The target is a lipocalin-like domain-containing protein from Alistipes.

Target sequence: MKKHTTISIALLALLCCACEEKQVGGDWDFHDAYILDGENLIEAHGYTVELPAQQCTVDLQIVSSGIYNQQSIDLDHFGMNLPDAISVTLTKKLEEAEIYDYTVDSWGVVHKDRPRYLQTVSISAKQNAFKLPRIVKFRIWTPGALDSSAADITVRQAGTK

Starting minibinder: MKLTLKQFLKNFEFAKIIAKEEGISSDELIDQLIELAKYIDNSKGKGKKVIEILKKNKDDYEEIKKKLKELIKKE

Predicted complex (target, then binder):
């Protein structure tokens, strides 16, 4: 028995008052992305990755409600940056993460039973031969009507002493 | 790899802040910036001009910034 789904319109209307929230237009929230570090989830937005001066590659495991297909890199060079010294690559899409019990969006609304995805971001740095650190900021985000599941992450590579 | 003048200026504008945070002296910062300027594309002598600007104005970061912006506008 289908009592409509017409409903679609009615449900959207019902969501507006309490739910001017992301769910009507998609999930839009800078606080919806986390770095998985062992068993800990660390808010990805505002996170700083510390790298040694030597050439290195490190992986970040990012959990979010979105699937990243492309990353925008806003390379605000601070200090002794050379072109191509730091690169940030989405190496592969991982499988769905375990569903977490809740998220809190930018309006403070708690969402339960949202699917989560786990993906890897690989950060590669050439040797930093300068005494000043190399600092690069990048943004990872999901494409959509709004920049959902976005995070601004800073990479700080130490200088050589 | 090679730096453009705009990329060098961006590095210069932020390097002072970072040098202060890292305890790097003004003289050492200028030396590091001179080393960085060697990576500027010097096909039209731009790298040499930047190094001259740094050496002549090492105590006046606002003058360095002004002269770098003037050099960029001539590009």

Every structure and binding outcome here comes from computation rather than experiment.

We begin with Q7E/Y39D. The binder's Gln7, on helix 1, grazes the target's Pro83, while Tyr39, on helix 2, rests against the target's Leu82. The predicted verdict: destabilizing for binding. Neither new residue holds a steady contact, and the binder's Met1 and Lys10 also lose interactions. A charged aspartate is probably a poor substitute for a ring beside leucine, though either mutation could be responsible. The start remains the working design.

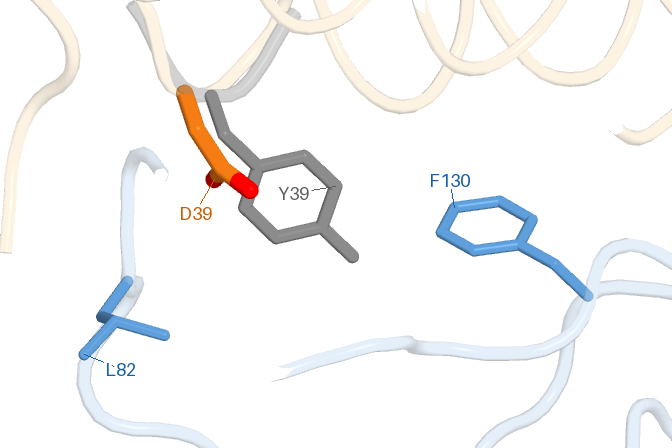
Y39D near the target's Leu82 and Phe130, with the old side chain gray, the new one orange and target residues blue. These views use one predicted model apiece and draw its polar contacts as dashes; only those that persist from model to model count as bonds in the text.

Next is Q32L/L36I, both on helix 2. Gln32 lies against the target's Lys131 and Leu132, hydrogen-bonding to the Lys131 backbone, and Leu36 contacts its Met80, Leu82 and Phe130. Under these mutations, predicted binding is far worse. No reliable pose emerges. Leucine cannot make that hydrogen bond, and isoleucine's early branching may fit the greasy patch poorly.

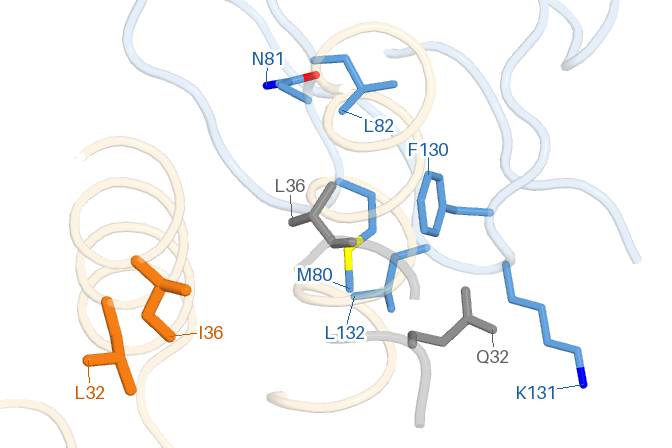
Q32L/L36I, laid onto the earlier pose, near the target's Met80, Leu82, Phe130, Lys131 and Leu132.

K10W/E28H replaces the binder's Lys10 and Glu28, which form salt bridges with the target's Asp76 and Lys131, respectively. The pair appears highly detrimental to predicted binding. Again the binder cannot be placed with confidence, perhaps because both charge pairings disappear at once.

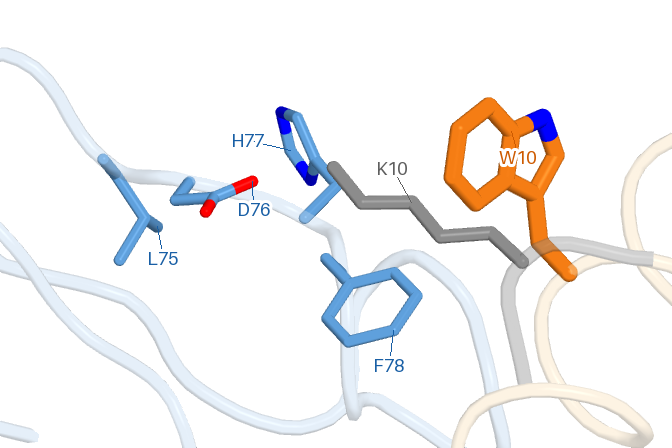
K10W near the target's Asp76, His77 and Phe78.

Now consider E35K, on helix 2, where the glutamate only brushes the target's Phe130. Swap in the lysine and we have a stronger predicted binder. Lys35 lies along Phe130 and hydrogen-bonds to the backbone of the target's Ala129. Lysine seems suited to both jobs, with a hydrocarbon stem for the ring and an amine for a backbone carbonyl. This becomes the working design.

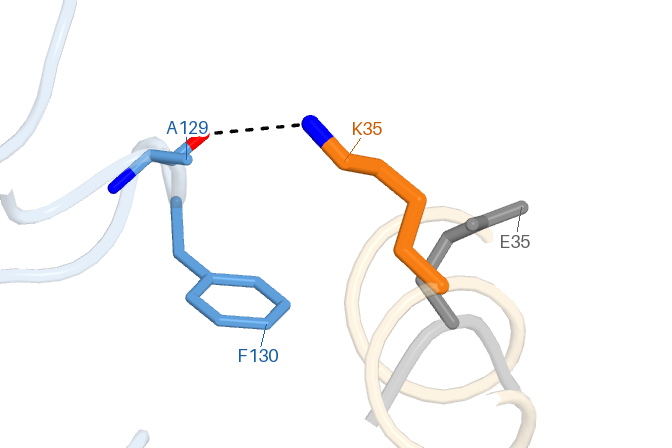
E35K beside the target's Ala129 and Phe130.

I24Y changes the loop between the binder's helices, where Ile24 touches the target's Leu132. The computed verdict is that it destabilizes binding. Tyr24 keeps that contact and reaches the target's Lys131, hydrogen-bonding to its backbone. But the binder's Glu28 loses hold of Lys131, and Leu36 leaves the target's Leu82. The larger ring may be gaining contacts at its neighbors' expense.

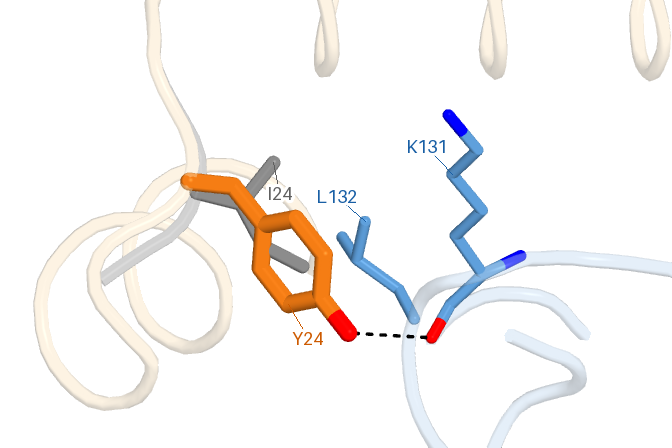
I24Y beside the target's Lys131 and Leu132.

In N11Q/E28Q, we alter Asn11, which hydrogen-bonds to the backbone of the target's Asn81, and Glu28, the partner of its Lys131. With this pair, modelled binding is much worse. Gln11 preserves the hydrogen bond, but Gln28 hardly reaches Lys131, and the binder's Leu3 and Leu36 shed contacts. The missing charge may contribute, as may the extra length at position 11.

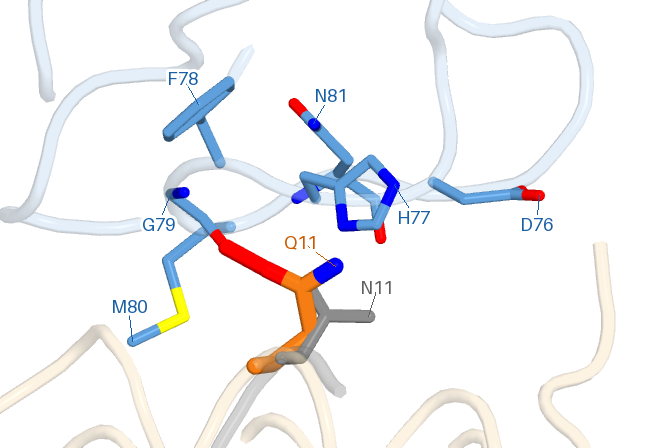
N11Q near the target's Gly79, Met80 and Asn81.

Take M1F/F14N. The binder's first residue lies on the target's Leu82, Pro83 and Lys126, and Phe14, on helix 1, meets its Phe78. The combination appears beneficial to predicted binding. Phe1 keeps Leu82 and Pro83, while Asn14 touches the target's His77 and Phe78 and hydrogen-bonds to the His77 backbone. The binder's Leu36 does slip off Leu82. A small amide plausibly suits this loop's accessible backbone, and a ring the leucine and proline, but we cannot divide the credit. Both mutations join the working design.

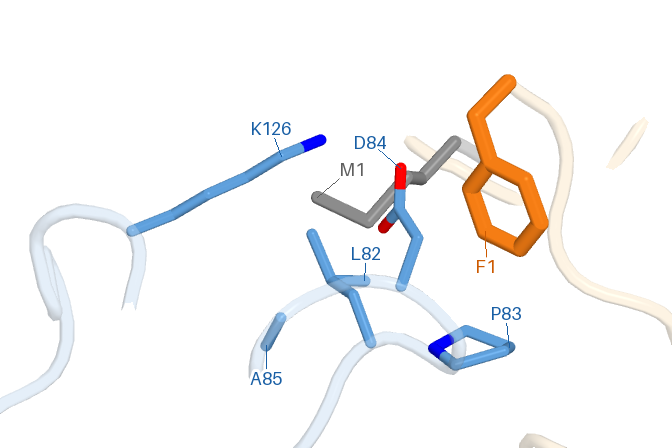
M1F near the target's Leu82, Pro83 and Lys126.

N14Y/Q32F exchanges the binder's amides that hydrogen-bond to the target backbone at His77 and Lys131. Put these rings in and the binder is expected to be far weaker. There is no dependable pose to inspect. Losing both backbone anchors is a plausible cause, and added bulk may compound it.

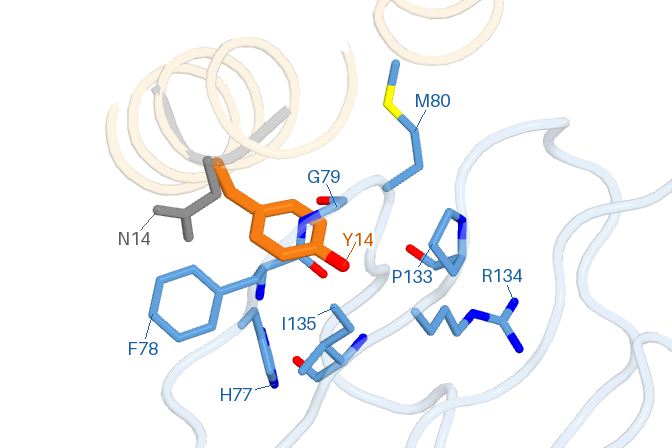
N14Y, laid onto the earlier pose, near the target's His77, Phe78 and Pro133.

With I18Y, we turn to a helix 1 residue nestled among the target's Phe78, Leu132, Pro133 and Ile135. This variant is predicted to destabilize binding. Tyr18 keeps Pro133 and Ile135 and reaches the target's His77, but gives up Phe78 and Leu132. The binder's Gln32 also loses Leu132. This site seems to prefer a more compact hydrocarbon.

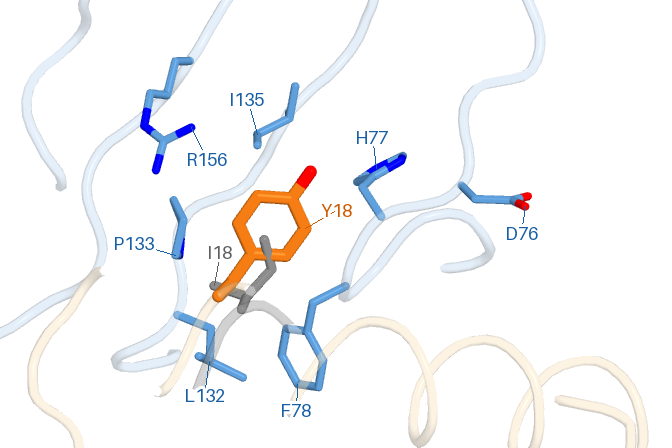
I18Y among the target's His77, Phe78, Leu132, Pro133 and Ile135.

Then comes A15L/I24V. Ala15, on helix 1, skims the target's Gly79, Met80 and Leu132, and Ile24 sits against that same leucine. Under this pair, computed binding is far worse. Both new residues touch Leu132, but the binder's Ile18 no longer does, and Lys35 loses its backbone hydrogen bond. Leu15 may be crowding the interface, though the shorter valine could also matter.

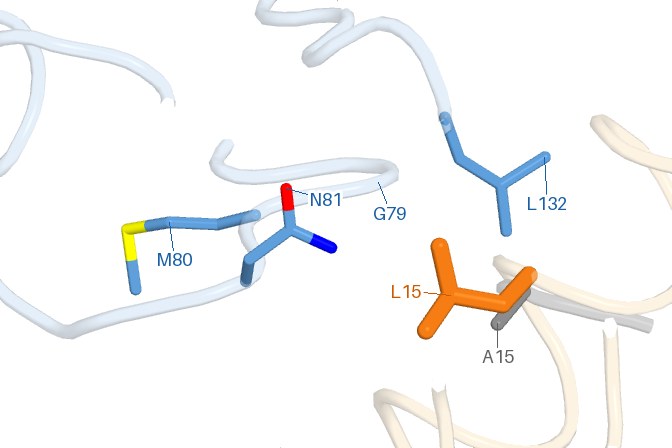
A15L near the target's Gly79, Met80 and Leu132.

L33V shortens a helix 2 residue that leans on the target's Met80. It appears detrimental to predicted binding. Val33 scarcely reaches the methionine, suggesting that this hydrophobic contact needs leucine's length.

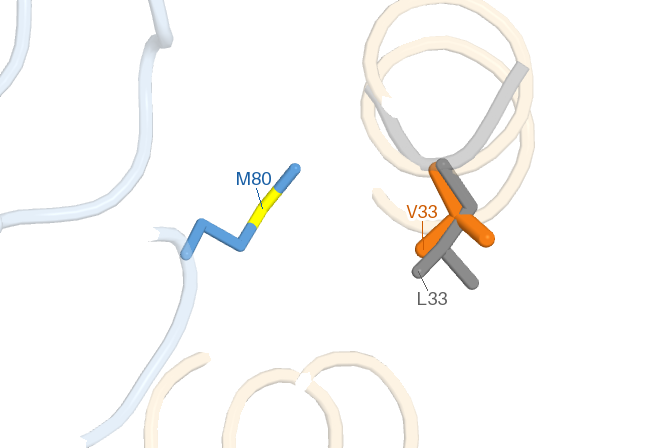
L33V beside the target's Met80, with the old binder laid onto the new pose.

F1L/L36M alters Phe1, on the target's Leu82 and Pro83, and Leu36, on its Met80 and Phe130. Make these swaps and the binder ends up weaker in the model. Both replacements keep the same partners, although the binder's Gln32 loses the target's Leu132. The contacts offer little explanation.

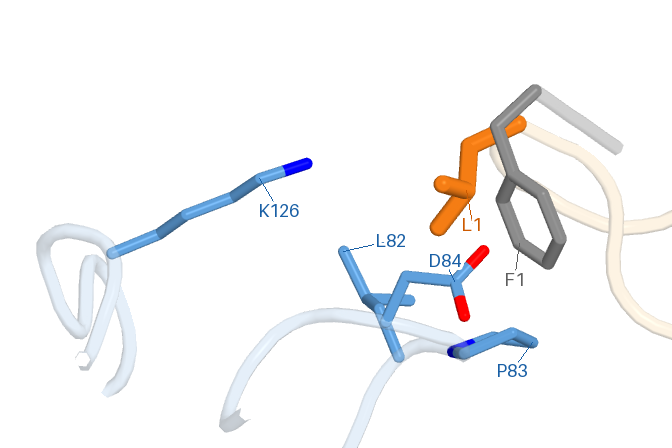
F1L near the target's Leu82 and Pro83.

Now we try I18L/Q32D. Ile18 occupies the target's hydrophobic site around Pro133, and Gln32 hydrogen-bonds to its Lys131 backbone. The predicted verdict: stabilizing for binding. Leu18 keeps only Leu132 and Pro133, while Asp32 lies along the target's Phe130, Lys131 and Leu132 and hydrogen-bonds to the backbone of the latter two. Elsewhere, the binder's Asn14 gains a hydrogen bond to the target's Asp76 and Leu36 regains Leu82, though Glu28 loses its salt bridge. A short carboxylate may be well placed to accept bonds from neighboring backbone amides, but neither mutation is tested alone. We carry both into the working design.

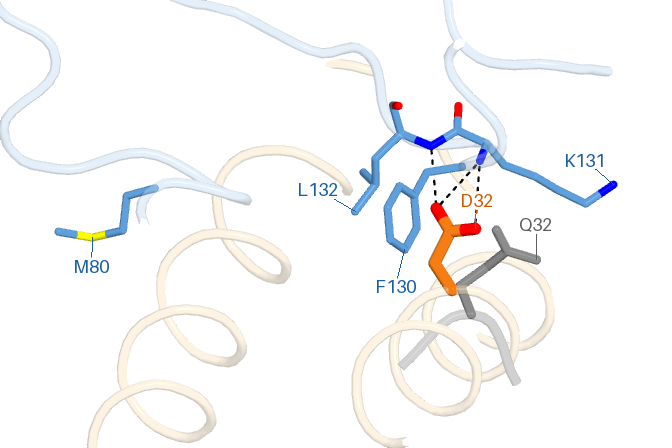
Q32D beside the target's Phe130, Lys131 and Leu132.

K10R/I24Y changes Lys10, paired with the target's Asp76, and revisits Ile24, on its Leu132. With these mutations, binding is expected to be worse. Arg10 keeps the salt bridge, Tyr24 again bonds to the target's Lys131 backbone and adds Pro133, and the binder's Asp31 pairs with Lys131. These gains do not explain the result, but it agrees with tyrosine's earlier showing here.

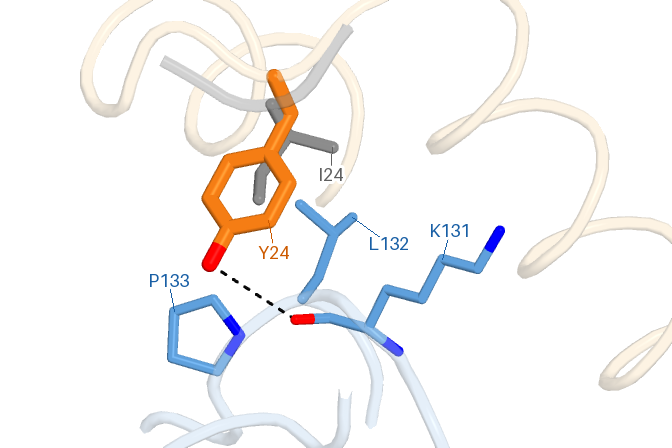
I24Y near the target's Lys131, Leu132 and Pro133.

In L18N/E22R, both original helix 1 residues touch the target's Pro133. Leu18 also meets its Leu132, and Glu22 forms a salt bridge with its Arg156. The pair appears very harmful to modelled binding. Asn18 retains only a glancing contact with Leu132, and Arg22 puts positive charge beside Arg156. Lost hydrophobic packing and repulsion probably both contribute.

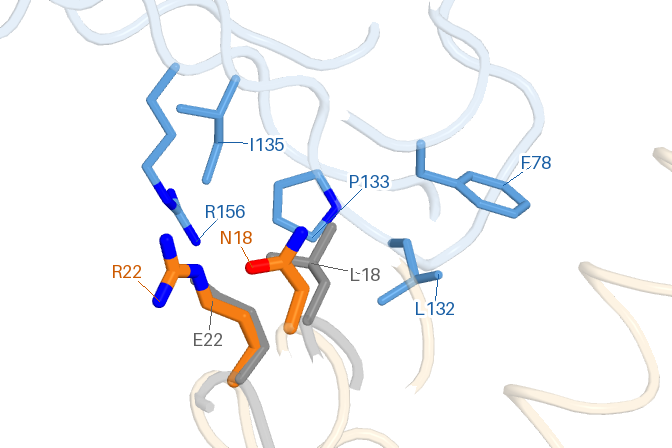
L18N/E22R near the target's Leu132, Pro133 and Arg156.

F1T/D32F replaces Phe1, now spanning the target's Asn81, Leu82 and Pro83, and Asp32, anchored to its Lys131 and Leu132 backbone. Swap these in and we get a much weaker predicted binder. No convincing pose is found, as in every design with a hydrophobic residue at position 32. That suggests a need for a polar group there, though each also carries another mutation.

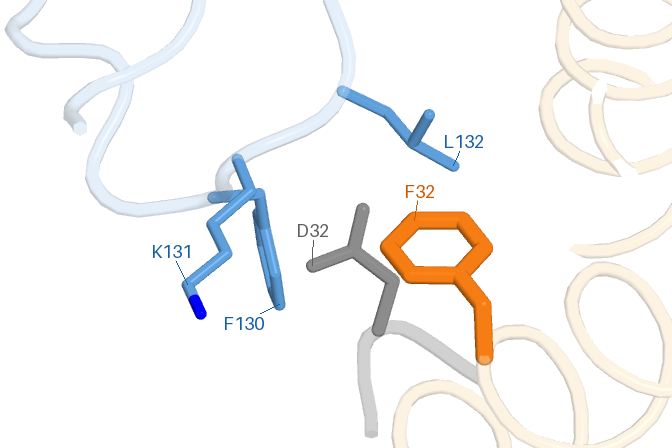
D32F near the target's Phe130, Lys131 and Leu132.

L3Q/I24V changes Leu3, in the binder's opening loop against the target's Asn81, and Ile24, against its Leu132. The computed verdict is strongly destabilizing. Val24 touches the target's Lys131 and Leu132, but Gln3 makes no lasting contact, and the binder's Phe1 comes off the target. Leu3 may help hold that end of the chain in place, although valine also appeared in an earlier poor design.

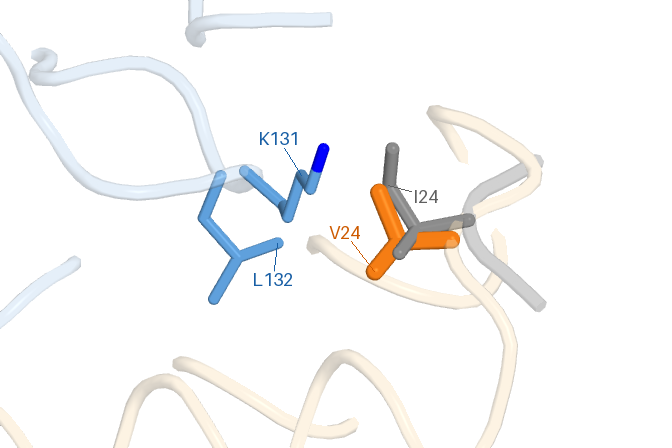
I24V beside the target's Lys131 and Leu132.

L18K/D32E alters Leu18, on the target's Leu132 and Pro133, and Asp32, bonded to its backbone at Lys131 and Leu132. Under these mutations, predicted binding is far worse. Lys18 touches the target's Pro133 and Ile135, and Glu32 keeps its bond to Lys131, but both lose Leu132. The binder's Asn14 loses its bond to the target's Asp76, while Glu28 recovers its salt bridge. A charge in the hydrophobic site and an overlong acid are both plausible causes.

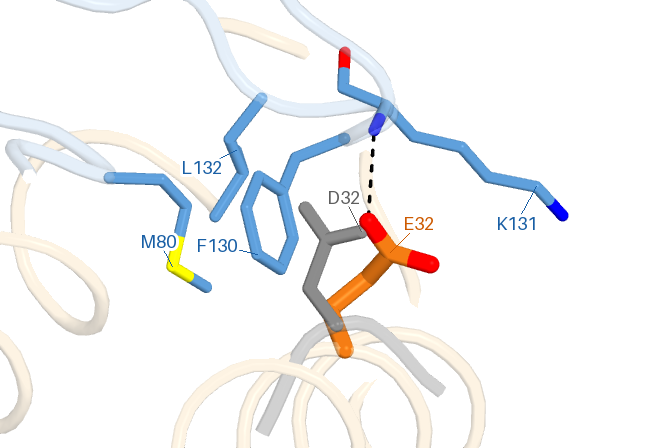
D32E near the target's Phe130, Lys131 and Leu132.

The best design overall therefore carries M1F/F14N/I18L/Q32D/E35K. It has a confidently modelled interface and is predicted to bind far better than the start.

Final sequence: FKLTLKQFLKNFENAKILAKEEGISSDELIDDLIKLAKYIDNSKGKGKKVIEILKKNKDDYEEIKKKLKELIKKE

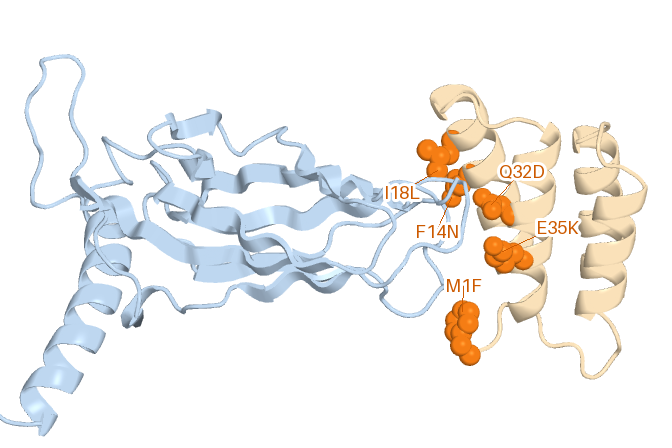
The final complex, with the target pale blue, the binder pale orange and side chains that differ from the start as orange spheres.

So what does this target want? The predictions favor polar side chains that reach its loop backbone: aspartate at binder position 32 for Lys131 and Leu132, lysine at 35 for Ala129, and asparagines at 11 and 14 for the stretch from Asp76 to Asn81. They also favor well-fitted hydrophobic residues: the binder's Leu18 and Ile24 on the target's Leu132, Leu33 toward its Met80, and Phe1, Leu36 and Tyr39 around its Leu82, with Leu3 nearby. The binder's Lys10 and Glu22 supply complementary charges for the target's Asp76 and Arg156.

The predictions disfavor tyrosine at binder positions 18 and 24, and valine at 33. Less certainly, because the mutations come in pairs, they argue against hydrophobic or longer side chains at 32, polar ones at 18 or 3, bulk at 15, valine at 24, positive charge at 22 and removing the acid at 28. Throughout, added contacts alone do not guarantee better predicted binding.